Side-chain swaps in a minibinder against a secreted Pseudomonas protein

The binder covered a stretch of beta strands on a secreted Pseudomonas protein, together with a neighbouring loop and the edge of a helix. All structures and outcomes here were computed rather than measured, with each swap judged from a prediction of the interface.

Target sequence, possibly one domain of the protein: MKTNKTLLASLAFATLCTSVTAQAGPAVTVTFKNLGSEVAEYKPVTRNEISARLNAKSPINSAVPPGGSDTYSMQSTLSPDTSYASVRYVMGSKICVFSTTFIKLPGAGGAKVPKWNRTANSEGGAVCAATSRATNLSTYAWAAEFTMK

Starting binder, 73 residues: QNNNDDSDDPGGIFTEKELQEMIIMLYTMIYMLEEMLARAKKSGDKKLVEILERLIQFLKKIMKFFKNMLASQ

Here is the predicted structure of the unmutated complex.
Amino acid sequence: MKTNKTLLASLAFATLCTSVTAQAGPAVTVTFKNLGSEVAEYKPVTRNEISARLNAKSPINSAVPPGGSDTYSMQSTLSPDTSYASVRYVMGSKICVFSTTFIKLPGAGGAKVPKWNRTANSEGGAVCAATSRATNLSTYAWAAEFTMK
Amino acid sequence: QNNNDDSDDPGGIFTEKELQEMIIMLYTMIYMLEEMLARAKKSGDKKLVEILERLIQFLKKIMKFFKNMLASQ
Repeated sequence: MKTNKTLLASLAFATLCTSVTAQAGPAVTVTFKNLGSEVAEYKPVTRNEISARLNAKSPINSAVPPGGSDTYSMQSTLSPDTSYASVRYVMGSKICVFSTTFIKLPGAGGAKVPKWNRTANSEGGAVCAATSRATNLSTYAWAAEFTMK
Repeated sequence: QNNNDDSDDPGGIFTEKELQEMIIMLYTMIYMLEEMLARAKKSGDKKLVEILERLIQFLKKIMKFFKNMLASQ
């Protein structure tokens, strides 16, 4: 119903706001590969996509040429129990909407259990695919590969 | 066709994708409201503090419900 944009507190802003403790979740490294024949444009639209852009720790190319790729990292500071990347690419009428998430969920005995996921949604005749894997089991950092054609 | 390959699992009323996106959105909303609550406490606006505390607690309950639903899949 209500959608709120999450604003990452800057270090200076968090200091001024007192008592608010920002704690980072694990980082995700995203590699986007343009397997198509046209330029793919990075175009965040939804609140989660805009919020994910604000979590970027490295530049994200606005355009990826045919056969090219772009690699960047995102890390949310909402909670140590969650992190995500939500990104959207457009190639003419083709749209790929990608997501990858980390969420700690309740488990047996009250312990929190890590759960990763990834999704790709294809629109306009796009062929979109997503894979992911954990890269550091101590920090829960992970990597995702998103492809579009 | 690609939607079938994208982990859209109809294991309940909501897919895993839908649950994860809603949980992320709730985290972002709660974070923003907690920043607003801190400001309301500093300004002494007791009515706003009460409203924000109730809203935050309500959203946390919804988030717990979705987390439990996701965990059961």

The binder's first helix made most of the contacts. Its Gln20, Ile23 and Ile24 lay on the target's strands, while its Tyr27, Thr28 and Tyr31 gathered around target Leu78 in the loop. From the second helix, Lys67, Leu70 and Ala71 met target Leu105. Each design below was made from, and compared with, the best one so far, called the incumbent. The starting binder was the first incumbent.

1. Lys67Phe was predicted to destabilize the complex severely. The lysine, on the second helix, had rested against target Leu105, but with phenylalanine the binder could not be placed with confidence. An aromatic ring beside a leucine is reasonable chemistry, yet this site may have needed a slimmer or more polar side chain.

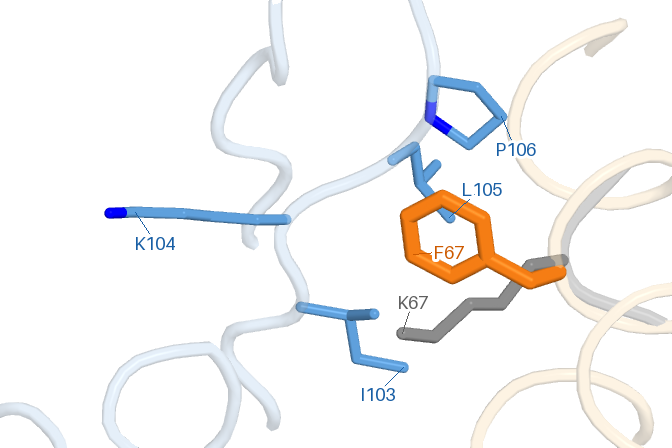
Lys67Phe is laid onto the incumbent's pose, with the old side chain gray, the new one orange and target Ile103, Lys104, Leu105 and Pro106 blue. Only one of the repeated predictions is pictured each time, with dashes for its possible hydrogen bonds; some don't hold up in repeat predictions, and the text doesn't count them.

2. Lys67Leu was expected to give a weaker binder. The penalty was smaller than with phenylalanine, although again no reliable arrangement emerged to show what became of the contact with target Leu105. Hydrophobicity alone apparently did not replace what the lysine offered, and the starting binder stayed.

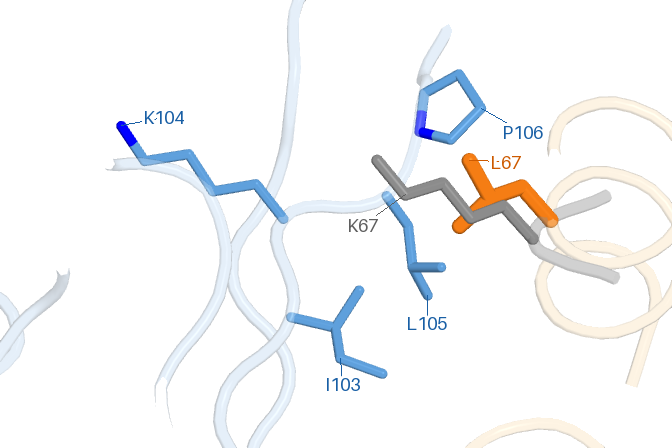
Lys67Leu is shown beside target residues Ile103 through Pro106.

3. Tyr27Arg was predicted to be very harmful. From the middle of the first helix, the tyrosine had covered target Leu78, Ser79 and Thr82, whereas the variant had no well-defined position. A broad ring probably suited this uncharged patch better than a flexible chain whose charge is costly to shield from water.

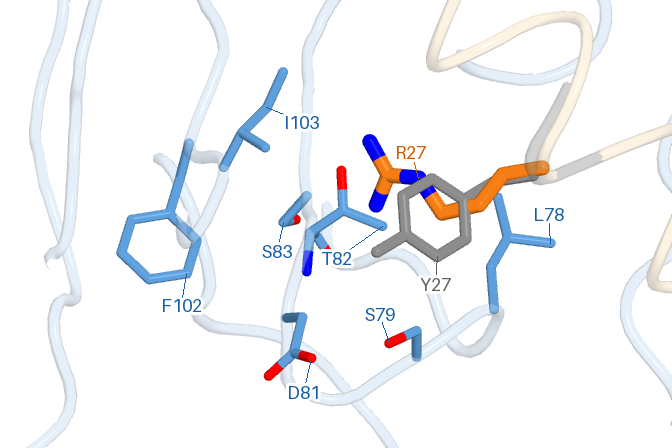
Tyr27Arg is overlaid on the incumbent's pose near target Leu78, Ser79, Asp81 and Thr82.

4. Arg39Leu was predicted to destabilize the complex. This arginine, late in the first helix, had no persistent partner on the target, yet the leucine left the binder's placement uncertain. The contacts did not explain the loss, and the swap was dropped.

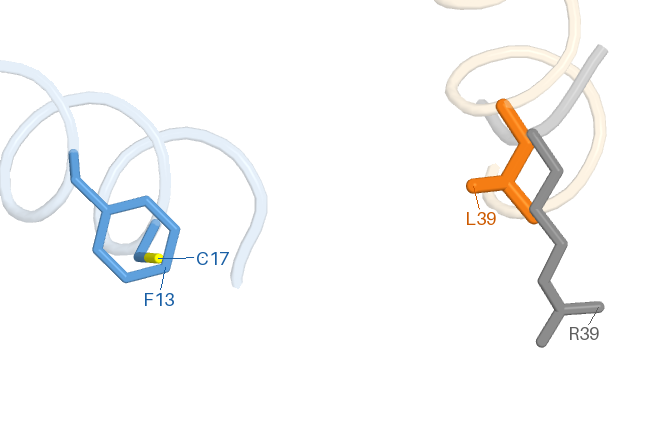
Arg39Leu appears with target Phe13 and Cys17.

5. The design combining Tyr27Lys, Tyr31His and Lys67Leu was expected to be a much weaker binder. It replaced both tyrosines on target Leu78 as well as the lysine on target Leu105, and no dependable model of the complex resulted. Lys67Leu had been unfavorable alone. Losing the tyrosines plausibly added to that, but their shares could not be separated.

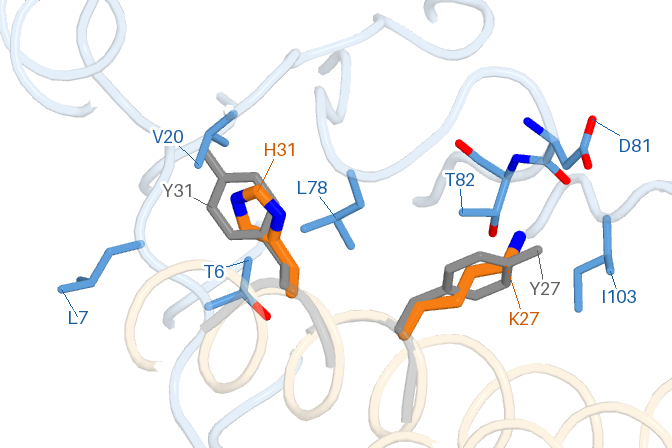
Tyr31His and Tyr27Lys are laid onto the incumbent's pose, with target residues including Val20, Leu78, Asp81 and Thr82.

6. Ile24Ser was predicted to destabilize the complex greatly. The isoleucine, on the first helix, had leaned on the ring of target Tyr84, and with serine the docking became uncertain. A small hydroxyl-bearing side chain presumably offered too little nonpolar surface to cover that ring. The starting binder remained the incumbent.

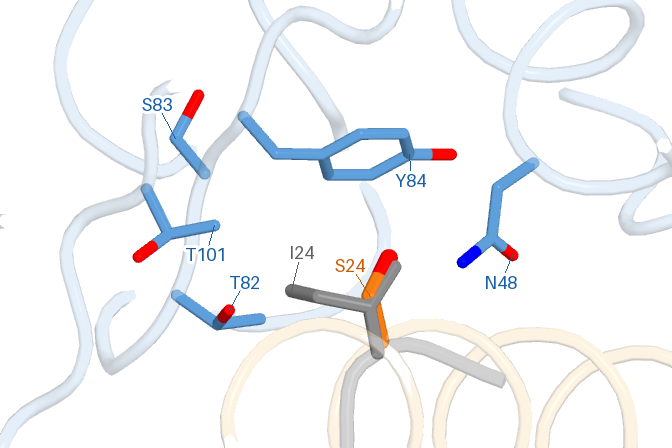
Ile24Ser is superimposed on the incumbent's pose among target Asn48, Thr82, Tyr84 and Thr101.

7. Met32Gly was predicted to be helpful. Neither residue at this first-helix position touched the target consistently, but the binder shifted and its Leu70 lost contact with target Lys115. Glycine usually costs a helix some stability, so the gain may have come indirectly from the repositioning, although the contacts gave no clear reason. This design became the incumbent.

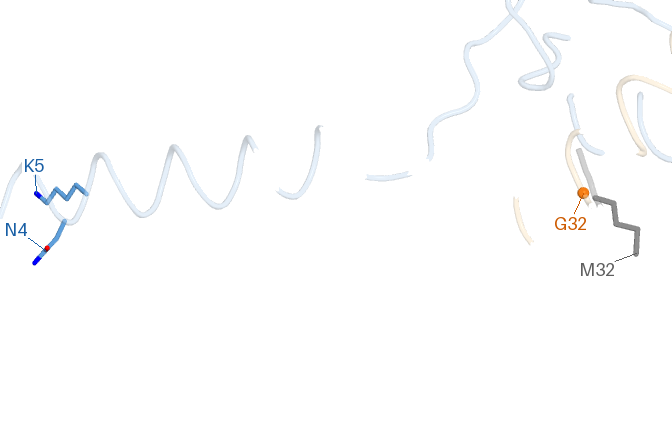
Met32Gly is shown with target Asn4 and Lys5.

8. Together, Asn3Ala, Tyr31Met and Ala38Phe were predicted to be very harmful. Binder Asn3, in the N-terminal loop, had only grazed target Ala120, and binder Ala38, in the first helix, had only grazed target Val20. Binder Tyr31 had lain against target Ala22 and Leu78, making its loss the natural suspect. However, the variant could not be placed reliably, and this design isolated none of the swaps.

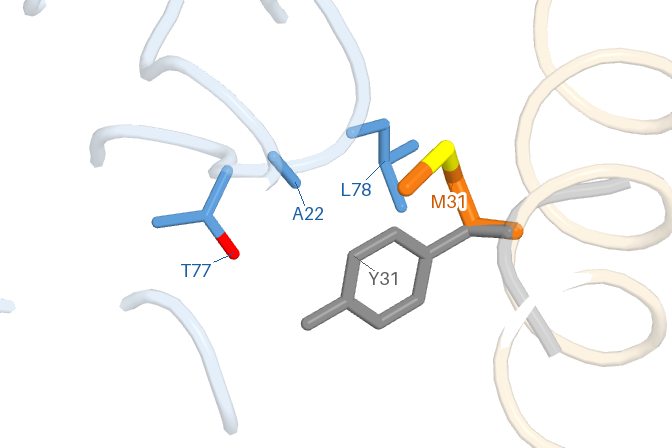
Tyr31Met is laid onto the incumbent's pose beside target Ala22, Thr77 and Leu78.

9. Arg39Lys was predicted to be harmless, with no real gain. Neither side chain had a lasting target contact, and the incumbent kept its arginine. Set beside the leucine result, this suggested that the position preferred a charged, water-friendly residue, perhaps for the sake of the binder itself.

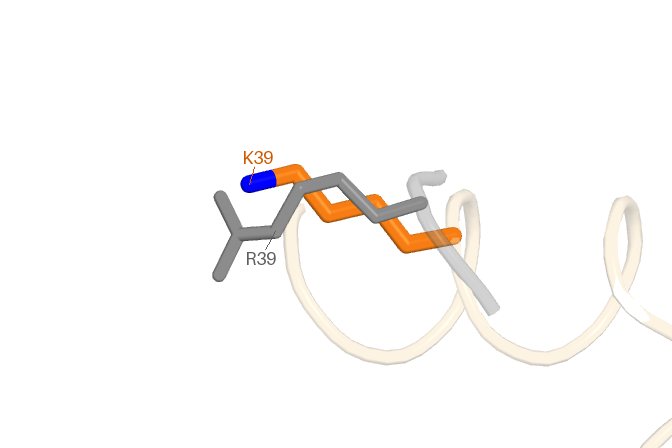
Arg39Lys is shown with no target residue near enough to draw.

10. Asp6Tyr, Met29Glu and Leu70Asp gave a design expected to be a far weaker binder. In the incumbent, loop residue Asp6 had no regular partner, Met29 on the first helix brushed target Arg47, and Leu70 sat against target Leu105. The variant had no trustworthy placement. Turning two hydrophobic helix residues into acids could have disturbed either the interface or the binder's own packing, but no single swap could be blamed.

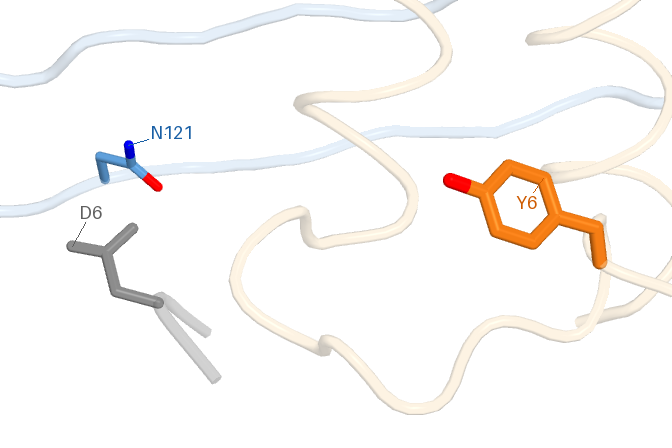
Asp6Tyr is overlaid on the incumbent's pose near target Asn121.

11. Glu21Asp was predicted to stabilize the complex. This first-helix position made a backbone hydrogen bond with target Asn48 both before and after. Aspartate kept the charge on a chain shorter by one methylene, which may have fitted more comfortably, though the unchanged contact did not account for the gain. The new incumbent carried Asp21 and Gly32.

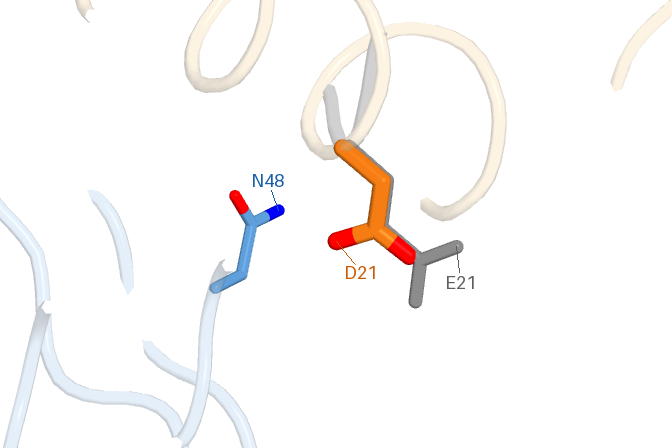
Glu21Asp appears next to target Asn48.

12. With Lys67Gln, the design was expected to be a weaker binder. Glutamine still reached target Leu105, but the binder moved, separating its Gln20 from target Ile103 and its Ala71 from target Pro106. Since a neutral polar residue also fell short, lysine's length or charge seemed to matter, and it was retained.

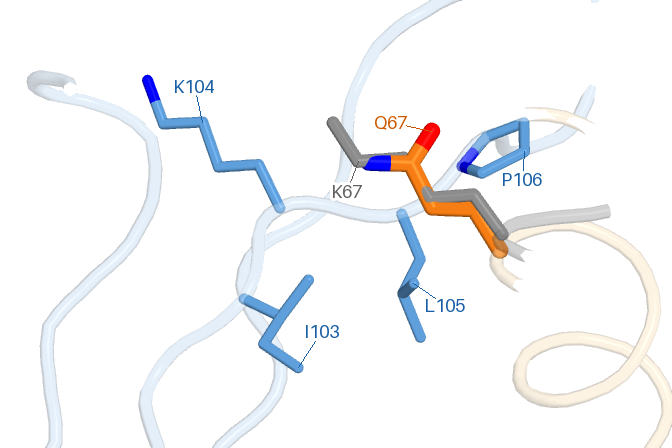
Lys67Gln is shown against target Ile103, Lys104, Leu105 and Pro106.

13. The combination of Lys17Val, Ile23Trp and Lys67Ile was predicted to destabilize the complex severely. Binder Lys17 had contacted target Thr119 and Asn121, binder Ile23 had met target Ile103, and binder Lys67 had met target Leu105. The new model was too uncertain to assign contacts. Tryptophan may have crowded the pairing of two isoleucines, but either of the other swaps could also have been responsible.

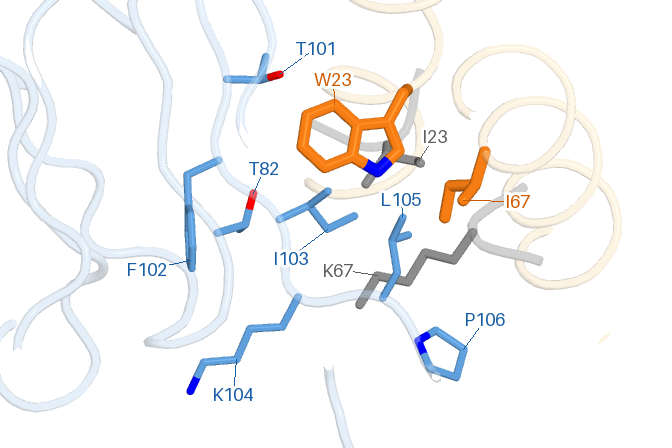
Lys67Ile and Ile23Trp are shown with target Thr82 and Thr101 through Pro106.

14. Thr28Gln was expected to make a stronger binder. Threonine, on the first helix, had only skimmed target Leu78 and Tyr84. Glutamine settled against Leu78 and formed hydrogen bonds to target Asn48 and Ser51, its longer reach apparently letting it engage both the loop and the helix. The gain came even though binder Gln20 lost target Ile103 and binder Ala71 lost target Pro106. Gln28 joined the incumbent.

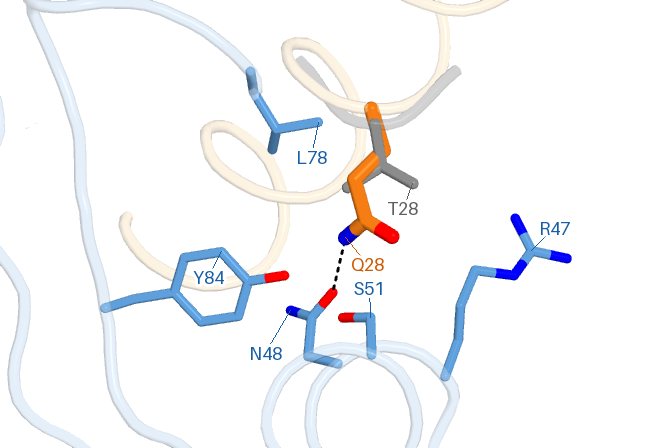
Thr28Gln is shown among target Arg47, Asn48, Ser51, Leu78 and Tyr84.

15. Tyr31Met, this time alone, was predicted to be highly harmful. The tyrosine had lain on target Leu78, and without it the binder had no convincing placement. Methionine is hydrophobic too, so the flat, rigid ring or its hydroxyl probably mattered. This swap might also have sufficed to explain design 8, although the background differed.

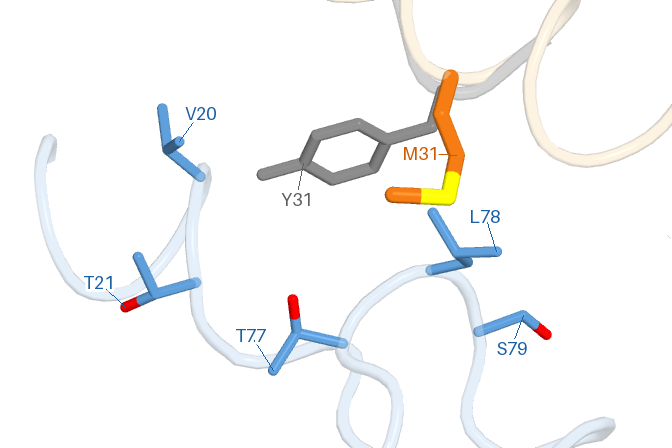
Tyr31Met is superimposed on the incumbent's pose near target Val20, Thr77, Leu78 and Ser79.

16. Gln20Phe, Ile24Asp and Arg54Lys together were expected to yield a much weaker binder. The glutamine had touched target Thr101 and Asn117, while phenylalanine met target Ile103, Lys115, Trp116 and Asn117. Aspartate gave up the isoleucine's contacts with target Asn48 and Tyr84, and position 54 on the second helix stayed out of the interface. The binder shifted, breaking the links from its Asp21, Tyr27 and Gln28 to target Asn48, Leu78 and Ser51, respectively. A penalty for polarity at position 24 would agree with Ile24Ser, but was not isolated here.

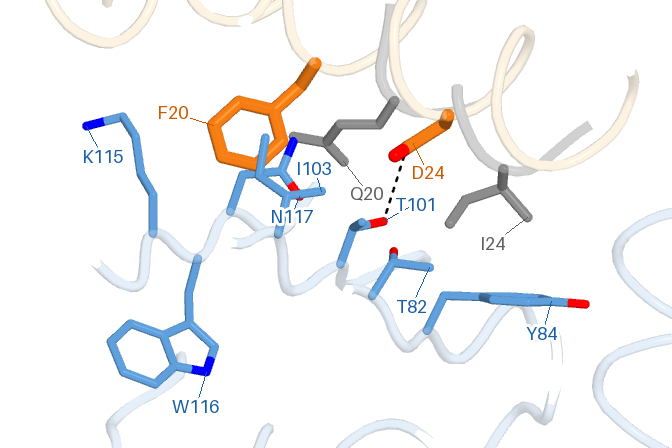
Gln20Phe and Ile24Asp appear with target residues including Tyr84, Thr101, Ile103, Trp116 and Asn117.

17. Lys67Ile on its own was predicted to destabilize the complex greatly. Lysine had contacted target Leu105 and Pro106, whereas isoleucine contacted target Ile103 and Leu105. Those plausible hydrophobic contacts did not explain so large a loss. Taking all the swaps here together, the site seemed to prefer a long, unbranched chain with a charged tip, although no salt bridge was seen.

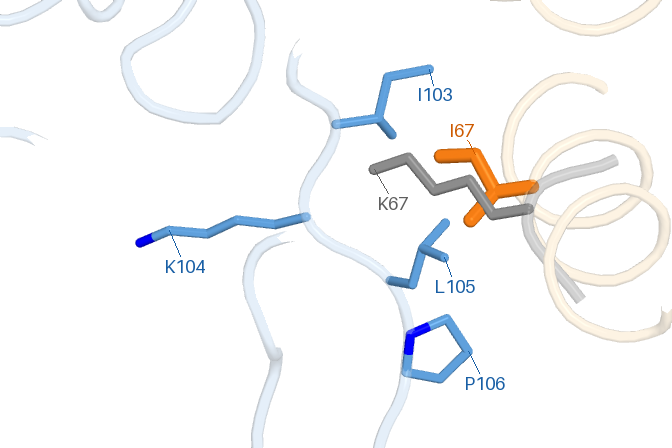
Lys67Ile is shown alongside target residues Ile103 through Pro106.

18. Lys17Gly, Gly32Met and Glu35Lys, all on the first helix, were jointly predicted to be helpful. Binder Lys17 had rested on target Thr119 and Asn121, while glycine scarcely reached Thr119. The restored Met32 made no lasting contact, and Lys35 lost the glutamate's faint touch on target Val20. Contacts therefore did not explain the gain, and no one swap could be credited. All three passed into the incumbent.

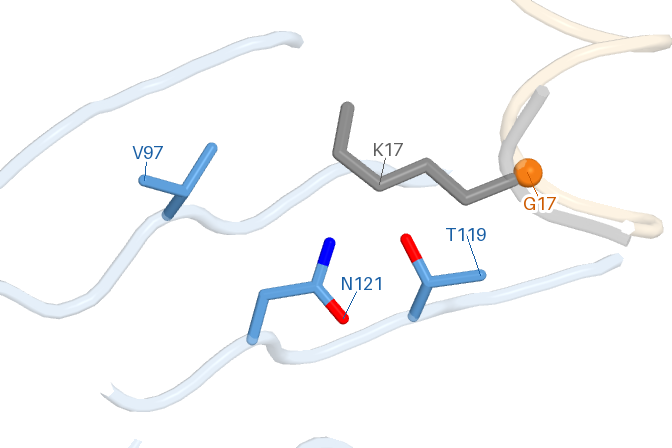
Lys17Gly appears with target Val97, Thr119 and Asn121.

19. Gln28Tyr was predicted to be harmful. Tyrosine kept the contact with target Leu78 and added target Arg47, but the hydrogen bonds to target Asn48 and Ser51 disappeared and the binder shifted. With both threonine and tyrosine faring worse, glutamine's advantage probably lay in placing an amide at a suitable distance, and it stayed.

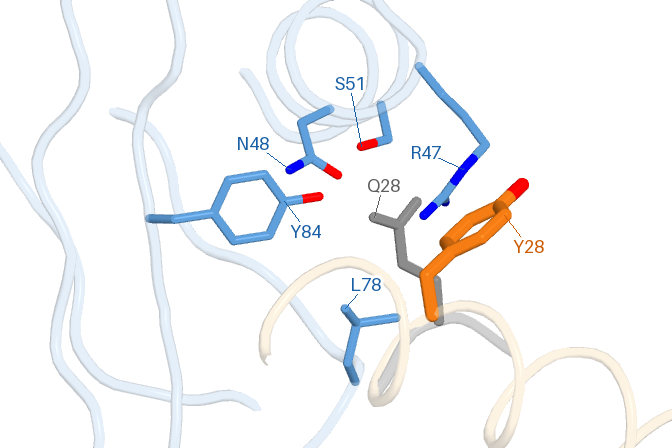
Gln28Tyr is shown among target Arg47, Asn48, Ser51, Leu78 and Tyr84.

The best overall was design 18: QNNNDDSDDPGGIFTEGELQDMIIMLYQMIYMLEKMLARAKKSGDKKLVEILERLIQFLKKIMKFFKNMLASQ

It differed from the start by Lys17Gly, Glu21Asp, Thr28Gln and Glu35Lys, position 32 having returned to methionine. It was expected to be a far stronger binder than the starting sequence, and its interface was modelled with confidence.

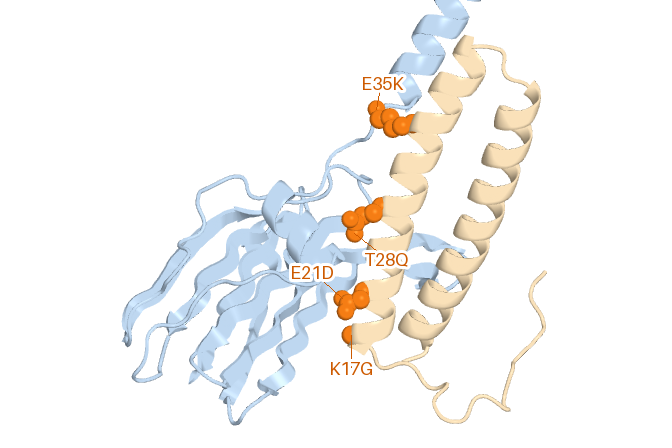
The whole final complex is shown with the target pale blue, the binder pale orange and the side chains that differ from the start as orange spheres.

For this target, the predictions favored a first helix with a largely nonpolar face and a few well-placed polar groups. They favored tyrosines at binder positions 27 and 31 around target Leu78, a hydrophobic isoleucine at 24 against target Tyr84, and a glutamine at 28 reaching target Asn48 and Ser51. Aspartate was preferred to glutamate at 21. Binder Ile23 covered target Ile103, and binder Gln20 hydrogen-bonded to target Thr101, though neither was varied alone. On the second helix, Lys67, Leu70 and Ala71 surrounded target Leu105, with lysine preferred at 67 over every alternative tried.

The predictions argued against giving up either tyrosine, making position 24 polar, putting a bulky ring at 28, or trading Lys67 for a hydrophobic residue merely because its partners were hydrophobic. Away from the interface, they favored keeping a basic residue at binder position 39 over replacing it with leucine.